Refining an antibody against a deazaflavin-dependent nitroreductase

The target, a deazaflavin-dependent nitroreductase from Actinomycetes: MTDPRLSIRPPEWLKDVNAQIMSDPESSAAVLTVVGRRSGTPRRTPVTLYETEGSRYLVGGFPGADWVRNVRAAETAELSVAGTEERIRLVELDAASAEPILRAWPEVTPDGVAIMRDAGVIPDVTPDSLAAVAGLCPVFRVESA

The starting binder, an antibody Fv: VH: EVQLVESGGGLVQPGGSLRLSCAASGFKLSNLDIHWVRQAPGKGLEWVGLIYVQLGKAIYDPKFQDRATISADNSKNTAYLQMNSLRAEDTAVYYCAREFPLYLPYWGQGTLVTVSS VL: DIQMTQSPSSLSASVGDRVTITCRASRDLSIFLNWYQQKPGKAPKVLIYYTDRLYEGVPSRFSGSGSGTDYTLTISSLQPEDFATYYCLQSRNTPLTFGQGTKVEIK

Backbone model:
Amino acid sequence: MTDPRLSIRPPEWLKDVNAQIMSDPESSAAVLTVVGRRSGTPRRTPVTLYETEGSRYLVGGFPGADWVRNVRAAETAELSVAGTEERIRLVELDAASAEPILRAWPEVTPDGVAIMRDAGVIPDVTPDSLAAVAGLCPVFRVESA
Amino acid sequence: EVQLVESGGGLVQPGGSLRLSCAASGFKLSNLDIHWVRQAPGKGLEWVGLIYVQLGKAIYDPKFQDRATISADNSKNTAYLQMNSLRAEDTAVYYCAREFPLYLPYWGQGTLVTVSS
Amino acid sequence: DIQMTQSPSSLSASVGDRVTITCRASRDLSIFLNWYQQKPGKAPKVLIYYTDRLYEGVPSRFSGSGSGTDYTLTISSLQPEDFATYYCLQSRNTPLTFGQGTKVEIK
């Protein structure tokens, strides 16, 4: 039985926020560029980059987001932080390895997890609720390509 | 729980300097941008500047650019505002605030700076 | 820099009244106009973000609307605890700029 949350996309108003973030050359946002799986053209998305214990992670808080699907189809991507470009590979973690990253997500981006709740991805913003979506919300480890 | 606590306010002479601290808890400072906002007694809110903590880069309102420095120390989870060449009109409560992209949901309680002879 | 003009500067109203506060920007803000409430001796608290989104825990009598350069905060039925000063904030471009504030007094 397919979990219906797999098709949940970011809310439409978040597109305006993301566009403004990407239009600001002085923004501190991490920007992921990955080739669109259908268009074949570069797609840019602001992402939350979480660094812990010498490793860097991205979380797909909305399982149906285009960048999540594109990353799974792509061999490599580009990560831009503070104008510094890095060619990367994203390695999707299994549920057990993803669990501690998701458990930390409320502290990493409190307002981001509130949006996930309002979209129906999680019932509340507790660490236990984030951990429970391991395997639903993908976690990617960022590696240099 | 997200908290910001300012400190370092007090009485300062004109022409003097001070350094305000903004201690953060409930989130890692390096993941978010920190803003400084002030309010003179009986007046409105005035944006001073921000720091992009990951970059170590600060942006200021031009009014303050020549005498303000915003910085952060990730090991102490604390941001700072240094103000120099203080004048009486710099008397204000100084707040730090945490950005969620393109608005400020969390504010500290403020710290009062009085510039007087 | 984006100039913000907020009106009125003050108003007096009775409990139960509908209150409207406006902000006008010198340039298009897209959705990036936010509303704050401040009580004496306290830090500002966000009420509305991104023009019309109600922040968690804020009573539903508060609402925001607008587009382009003109934005409105509405209190549908004023309560005694709504005595405060209200500010708009444009967050589209640095330097961030606040409106001058509106003091709301309960008659």

The site includes a helix bearing W13, D16, V17, Q20 and I21, an acidic loop from D24 to S28 with V81 and A82 nearby, and a helical region around D111 and R117. Binder residues carry H: or L: for the heavy or light chain and are numbered sequentially along each; target residues have no prefix. All structures and changes in binding here are computed, not measured. Each design is compared with the working design, the best found up to that point.

The first design combines H:Q54N and L:R92H. H:Q54 only grazes V81, while L:R92 lies against Q20 and hydrogen-bonds to it through both backbone and side chain. Is this a better binder than the start? No, it is predicted to be poorer, and the start is kept. The model cannot place it reliably, so there are no new contacts to read, and neither substitution can be singled out.

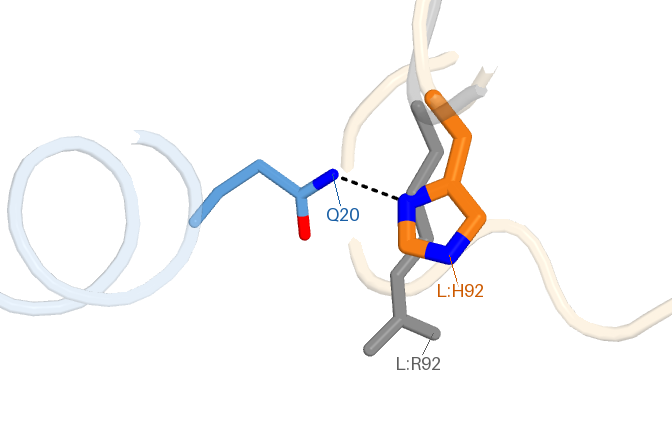
L:R92H beside Q20, with the old side chain in gray, the new one in orange and target residues in blue. Dashes in these pictures mark polar contacts in a single prediction; the text counts only contacts that most of the models share.

H:L55, in CDR-H2, rests against S28 and A82. Does H:L55R make binding tighter, looser or the same? Tighter, by prediction, and this becomes the working design. The arginine keeps the A82 contact, hydrogen-bonds to the P25 backbone, and both lies along E26 and forms a salt bridge with it. Nearby, H:Y52 gains a hydrogen bond to D24 and H:Q54 settles against S28. A long, positive side chain probably suits this acidic loop, with its accessible backbone, better than leucine does.

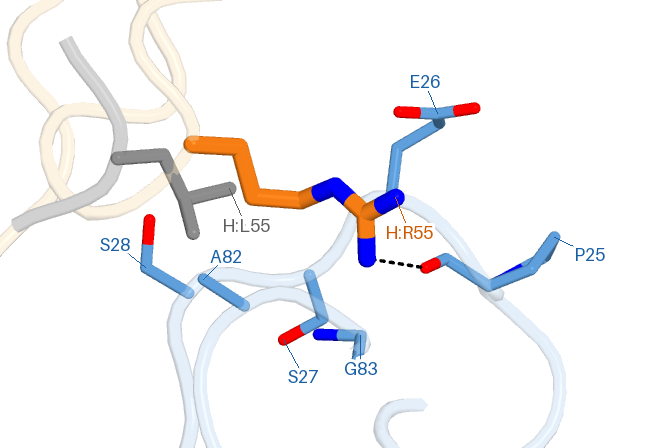
H:L55R with the target's P25 to S28, A82 and G83.

H:R98 forms a salt bridge with D111, L:I31 touches D16, and L:R53 leans on W13. Do H:R98Y, L:I31N and L:R53Y together weaken or strengthen binding? They are predicted to weaken it greatly and are dropped. No dependable pose emerges. Losing the charge opposite D111 may matter, but so may either change along the helix.

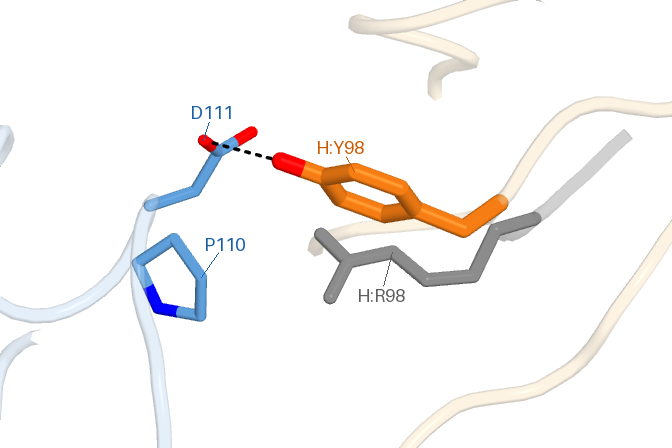
H:R98Y near P110 and D111.

L:F32, in CDR-L1, sits against V17 and Q20. Would L:F32E hurt the binder's hold? Yes, it is predicted to hurt badly, so phenylalanine stays. The model finds no settled arrangement for the complex. Glutamate would put a charge against nonpolar V17 and close to acidic D16, both plausibly costly.

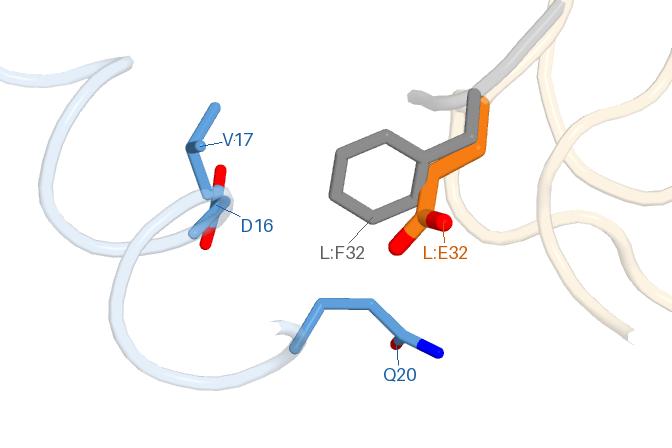
L:F32E laid onto the earlier design's pose, with D16, V17 and Q20.

The next design carries H:Y52H, L:I31L and L:R53Y. H:Y52 hydrogen-bonds to D24 and contacts E26 and S27, while the light-chain residues still touch D16 and W13, respectively. Does it retain less affinity than the working design? Yes, far less in the prediction, and it is set aside with its pose uncertain. L:R53Y has now appeared in two large losses, which makes it suspect, though it had company both times.

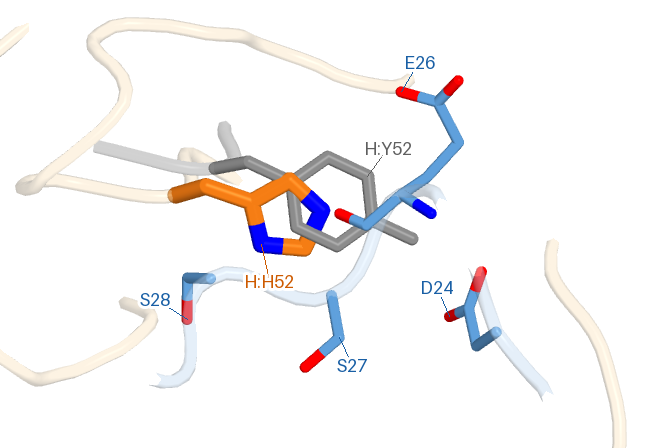
H:Y52H beside D24, E26, S27 and S28.

L:F32L replaces the ring lying on V17 and Q20 with a branched hydrocarbon. Is this the better binder? No, it is predicted to be much poorer and is not kept. Again the binder cannot be placed with confidence. Since leucine is also nonpolar, hydrophobicity alone seems insufficient; the breadth and flatness of the ring probably matter.

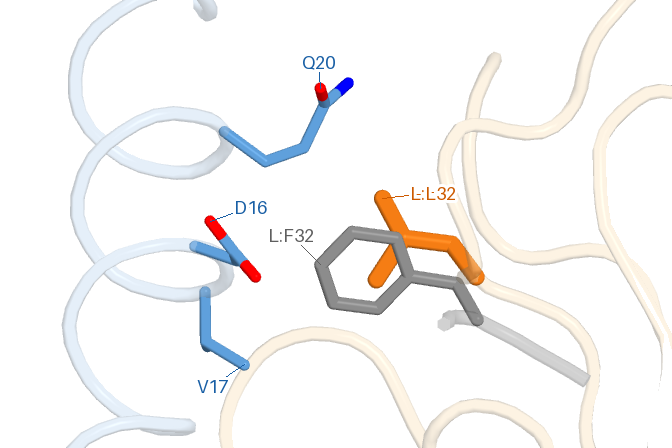
L:F32L with D16, V17 and Q20.

Now take H:Y52K, H:Q54N and L:R92K together. H:Y52 meets D24, E26 and S27; H:Q54 touches S28 and bonds to it through its own backbone; L:R92 hydrogen-bonds to Q20. What is the verdict: tighter, looser or the same? Much tighter, as modelled, and all three enter the working design. H:K52 forms a salt bridge with D24 and lies against E26. H:N54 hydrogen-bonds to the S28 backbone and contacts S28 and A82, while L:K92 preserves the bonds to Q20.

Neighbors adjust too. H:R55 trades its salt bridge for hydrogen bonds to the E26 and S27 backbone, and D111 loses its bridge to H:R98 but gains a hydrogen bond from H:Y103. A closer polar fit to the acidic loop is a likely explanation, though no one substitution can take the credit. Notice that H:Q54N was also part of the first design, which lost ground: a combination's result says little about each member.

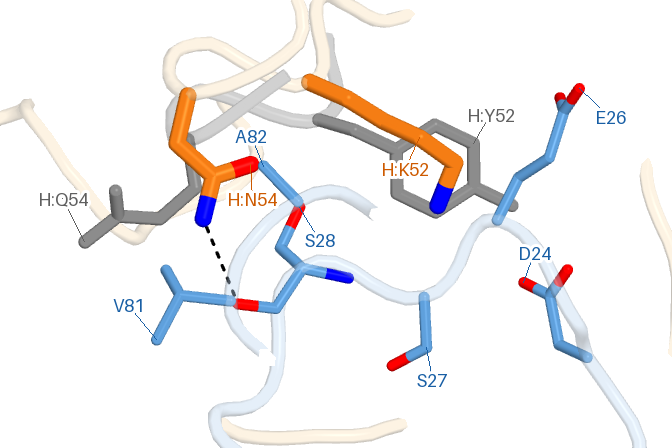
H:Y52K and H:Q54N with D24, E26, S27, S28, V81 and A82.

With H:N54 bonded to the S28 backbone and nestled against S28 and A82, does H:N54R weaken or strengthen binding? It weakens predicted binding, and asparagine remains. The arginine gives up those contacts and rests on V81 instead, while D111 switches from H:Y103 back to H:R98. This spot appears to prefer a short polar group, so extra positive charge is not useful everywhere along the loop.

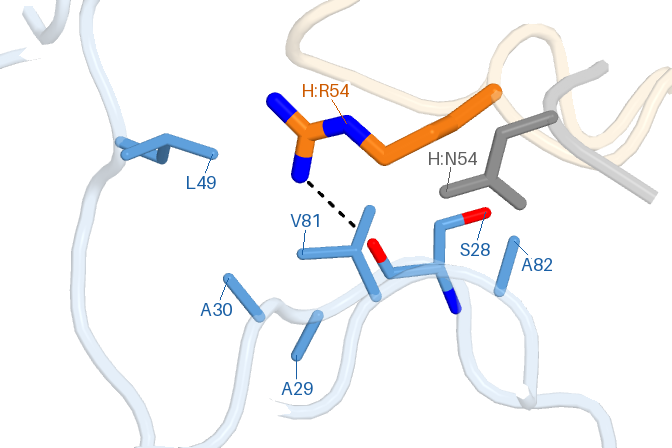
H:N54R among S28, A29, A30, L49, V81 and A82.

H:R55 hydrogen-bonds to the backbone of P25, E26 and S27 and contacts E26 and A82. Would H:R55I hurt? Yes, it is predicted to, and arginine is retained. Isoleucine touches S28 and A82, much as the original leucine did, and the bond from H:Y103 to D111 is also lost. The likely cost is a side chain with neither charge nor hydrogen-bond donors to offer the loop.

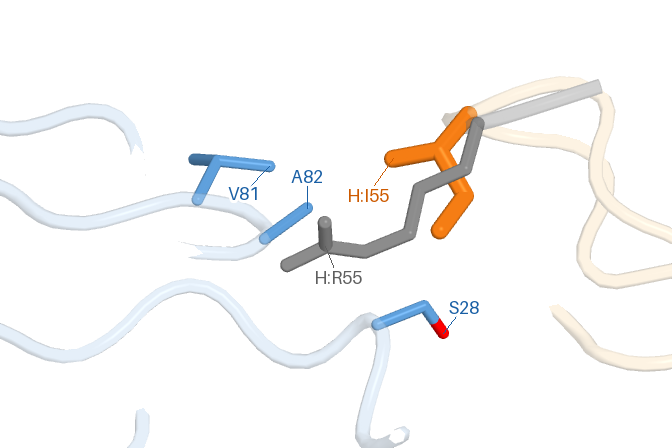
H:R55I near S28, V81 and A82, with the old binder laid onto the new pose.

Another design combines H:K52N, H:R55I and L:F32Y, altering the salt bridge to D24, the bonds to the loop backbone and the ring on V17 and Q20. Does it retain less affinity? Yes, the prediction is far less, with no trustworthy pose, and the working design stands. H:R55I is already unfavorable alone. Removing a second positive charge from the acidic loop may compound that, but the tyrosine could also contribute.

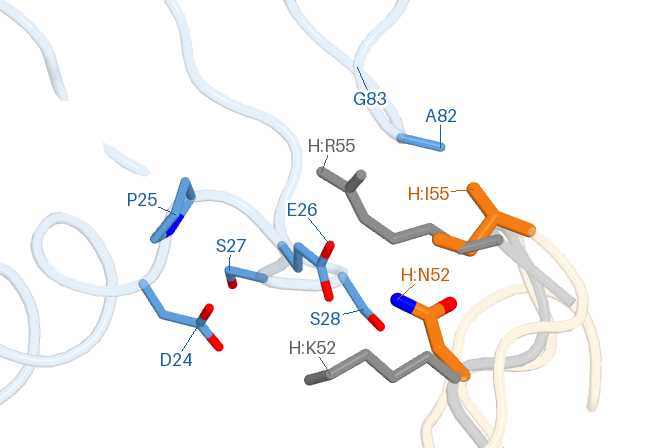
H:R55I and H:K52N laid onto the earlier design's pose, with D24 to S28, A82 and G83.

H:L32, in CDR-H1, has no consistent contact with the target, and H:F100, in CDR-H3, lies against D111. Do H:L32Y and H:F100V make a better binder? Yes, it is predicted to be better, and both are carried forward. H:Y32 just brushes V108, and H:V100 keeps the contact with D111. That contact evidently needs no ring, but these small differences do not explain the gain or show which substitution supplies it.

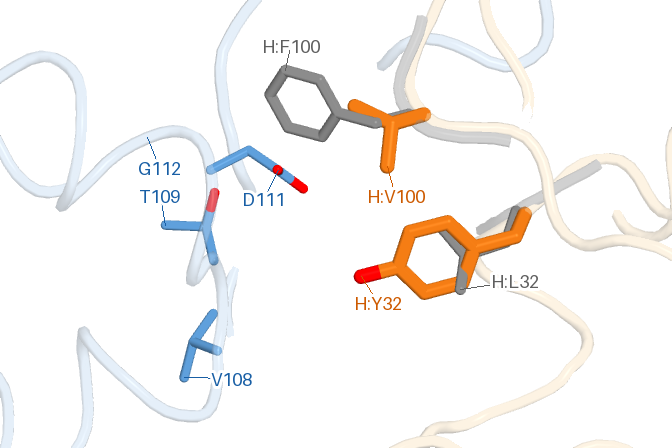
H:F100V and H:L32Y with V108, T109, D111 and G112.

In this working design, L:K92 hydrogen-bonds to Q20 only through its backbone. Is binding with L:K92I tighter, looser or the same? About the same by prediction, so lysine stays. Isoleucine keeps the backbone bond and adds some packing against Q20. A bond made by the main chain can survive a change of side chain, which probably explains the tolerance.

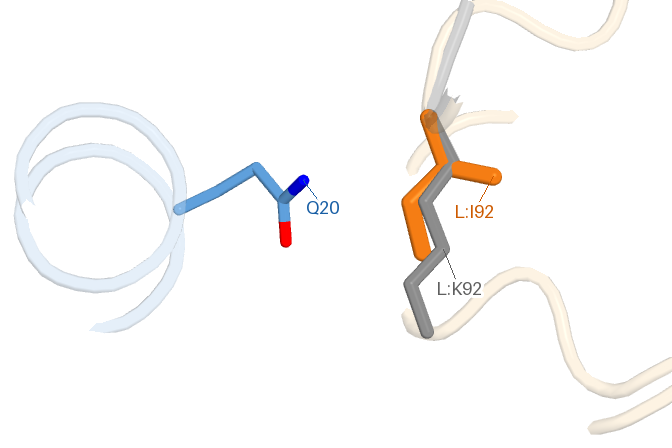
L:K92I next to Q20.

H:R55 still bonds to the backbone from P25 to S27 and touches E26 and A82. Does H:R55Y weaken or strengthen binding? The model says it weakens it, and the substitution is dropped. Tyrosine hydrogen-bonds to the backbone of P25, S27 and G83 and still contacts E26 and A82, so the contacts alone do not account for the loss. What tyrosine, isoleucine and leucine all lack is positive charge, which may help near this loop even without a direct salt bridge.

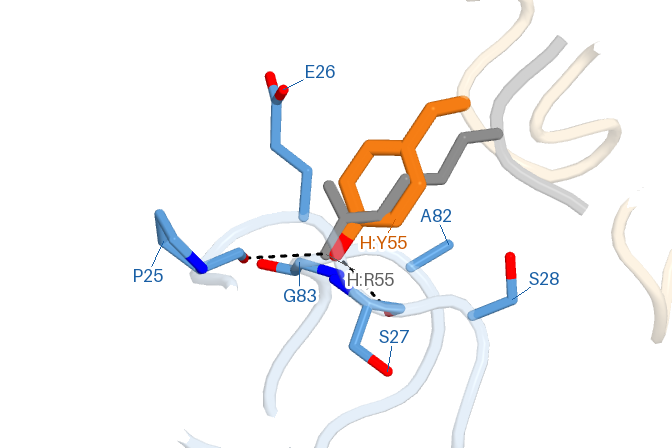
H:R55Y with P25 to S28, A82 and G83.

Would L:K92Q, at the residue whose backbone bonds to Q20, hurt binding? No, it is predicted to have no real effect, and the working design is unchanged. Glutamine makes the same backbone bond. With charged, nonpolar and neutral polar residues faring alike, the side chain seems to contribute little here.

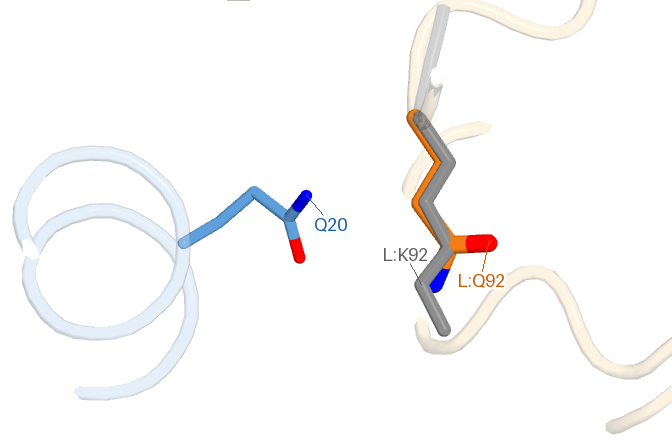
L:K92Q next to Q20.

L:F32 covers V17 and Q20, and L:R53 rests on W13 and now also forms a salt bridge with D118. Does a design with L:F32Y and L:R53L retain less affinity? Yes, it is predicted to retain much less and is not adopted. L:Y32 keeps the ring contacts and adds a hydrogen bond to the D16 backbone, and H:Y32 gains one to the V108 backbone. L:L53 still touches W13 but cannot pair with D118. That lost bridge may outweigh the new bonds, although L:F32Y has appeared only in designs that lost heavily and may share responsibility.

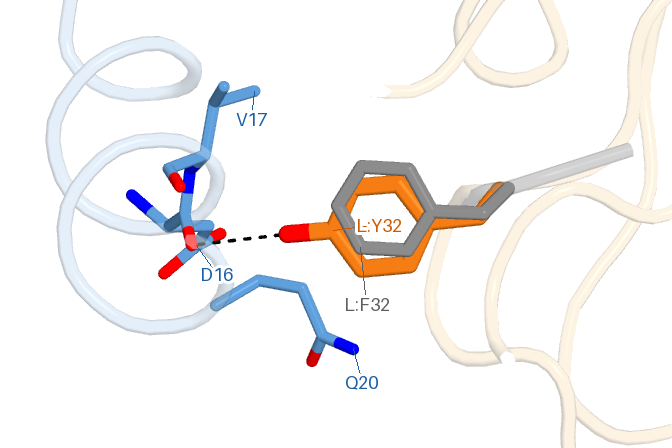
L:F32Y with D16, V17 and Q20.

The best design overall carries H:L32Y, H:Y52K, H:Q54N, H:L55R, H:F100V and L:R92K. It is predicted to bind far better than the start, with a confidently modelled interface.

Its sequence: VH: EVQLVESGGGLVQPGGSLRLSCAASGFKLSNYDIHWVRQAPGKGLEWVGLIKVNRGKAIYDPKFQDRATISADNSKNTAYLQMNSLRAEDTAVYYCAREVPLYLPYWGQGTLVTVSS VL: DIQMTQSPSSLSASVGDRVTITCRASRDLSIFLNWYQQKPGKAPKVLIYYTDRLYEGVPSRFSGSGSGTDYTLTISSLQPEDFATYYCLQSKNTPLTFGQGTKVEIK

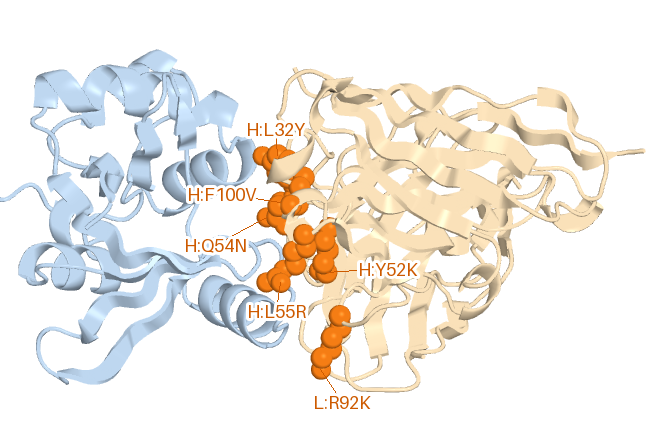
The whole final complex, with the target in pale blue, the binder in pale orange and the side chains that differ from the start as orange spheres.

The predictions favor a positive, hydrogen-bonding CDR-H2 against the acidic loop: arginine at H:55 for the loop backbone, a short asparagine at H:54 for S28 and, on less direct evidence, lysine at H:52 for D24. H:K57 and H:D33, never varied, complete this patch at E26 and S28. Along the helix they favor phenylalanine at L:32, flanked by the untested contacts of L:Y50, H:P101 and H:L102. Arginine at L:53, between W13 and D118, looks worth keeping, although it was never changed alone. Near D111, valine at H:100 is favored together with tyrosine at H:32, while L:92 accepts lysine, isoleucine or glutamine with its backbone bond to Q20 intact.

The predictions argue against glutamate or leucine at L:32, arginine at H:54, and the uncharged residues tried at H:55. They also caution against judging a substitution by new hydrogen bonds alone, since a design can gain them and still lose predicted affinity.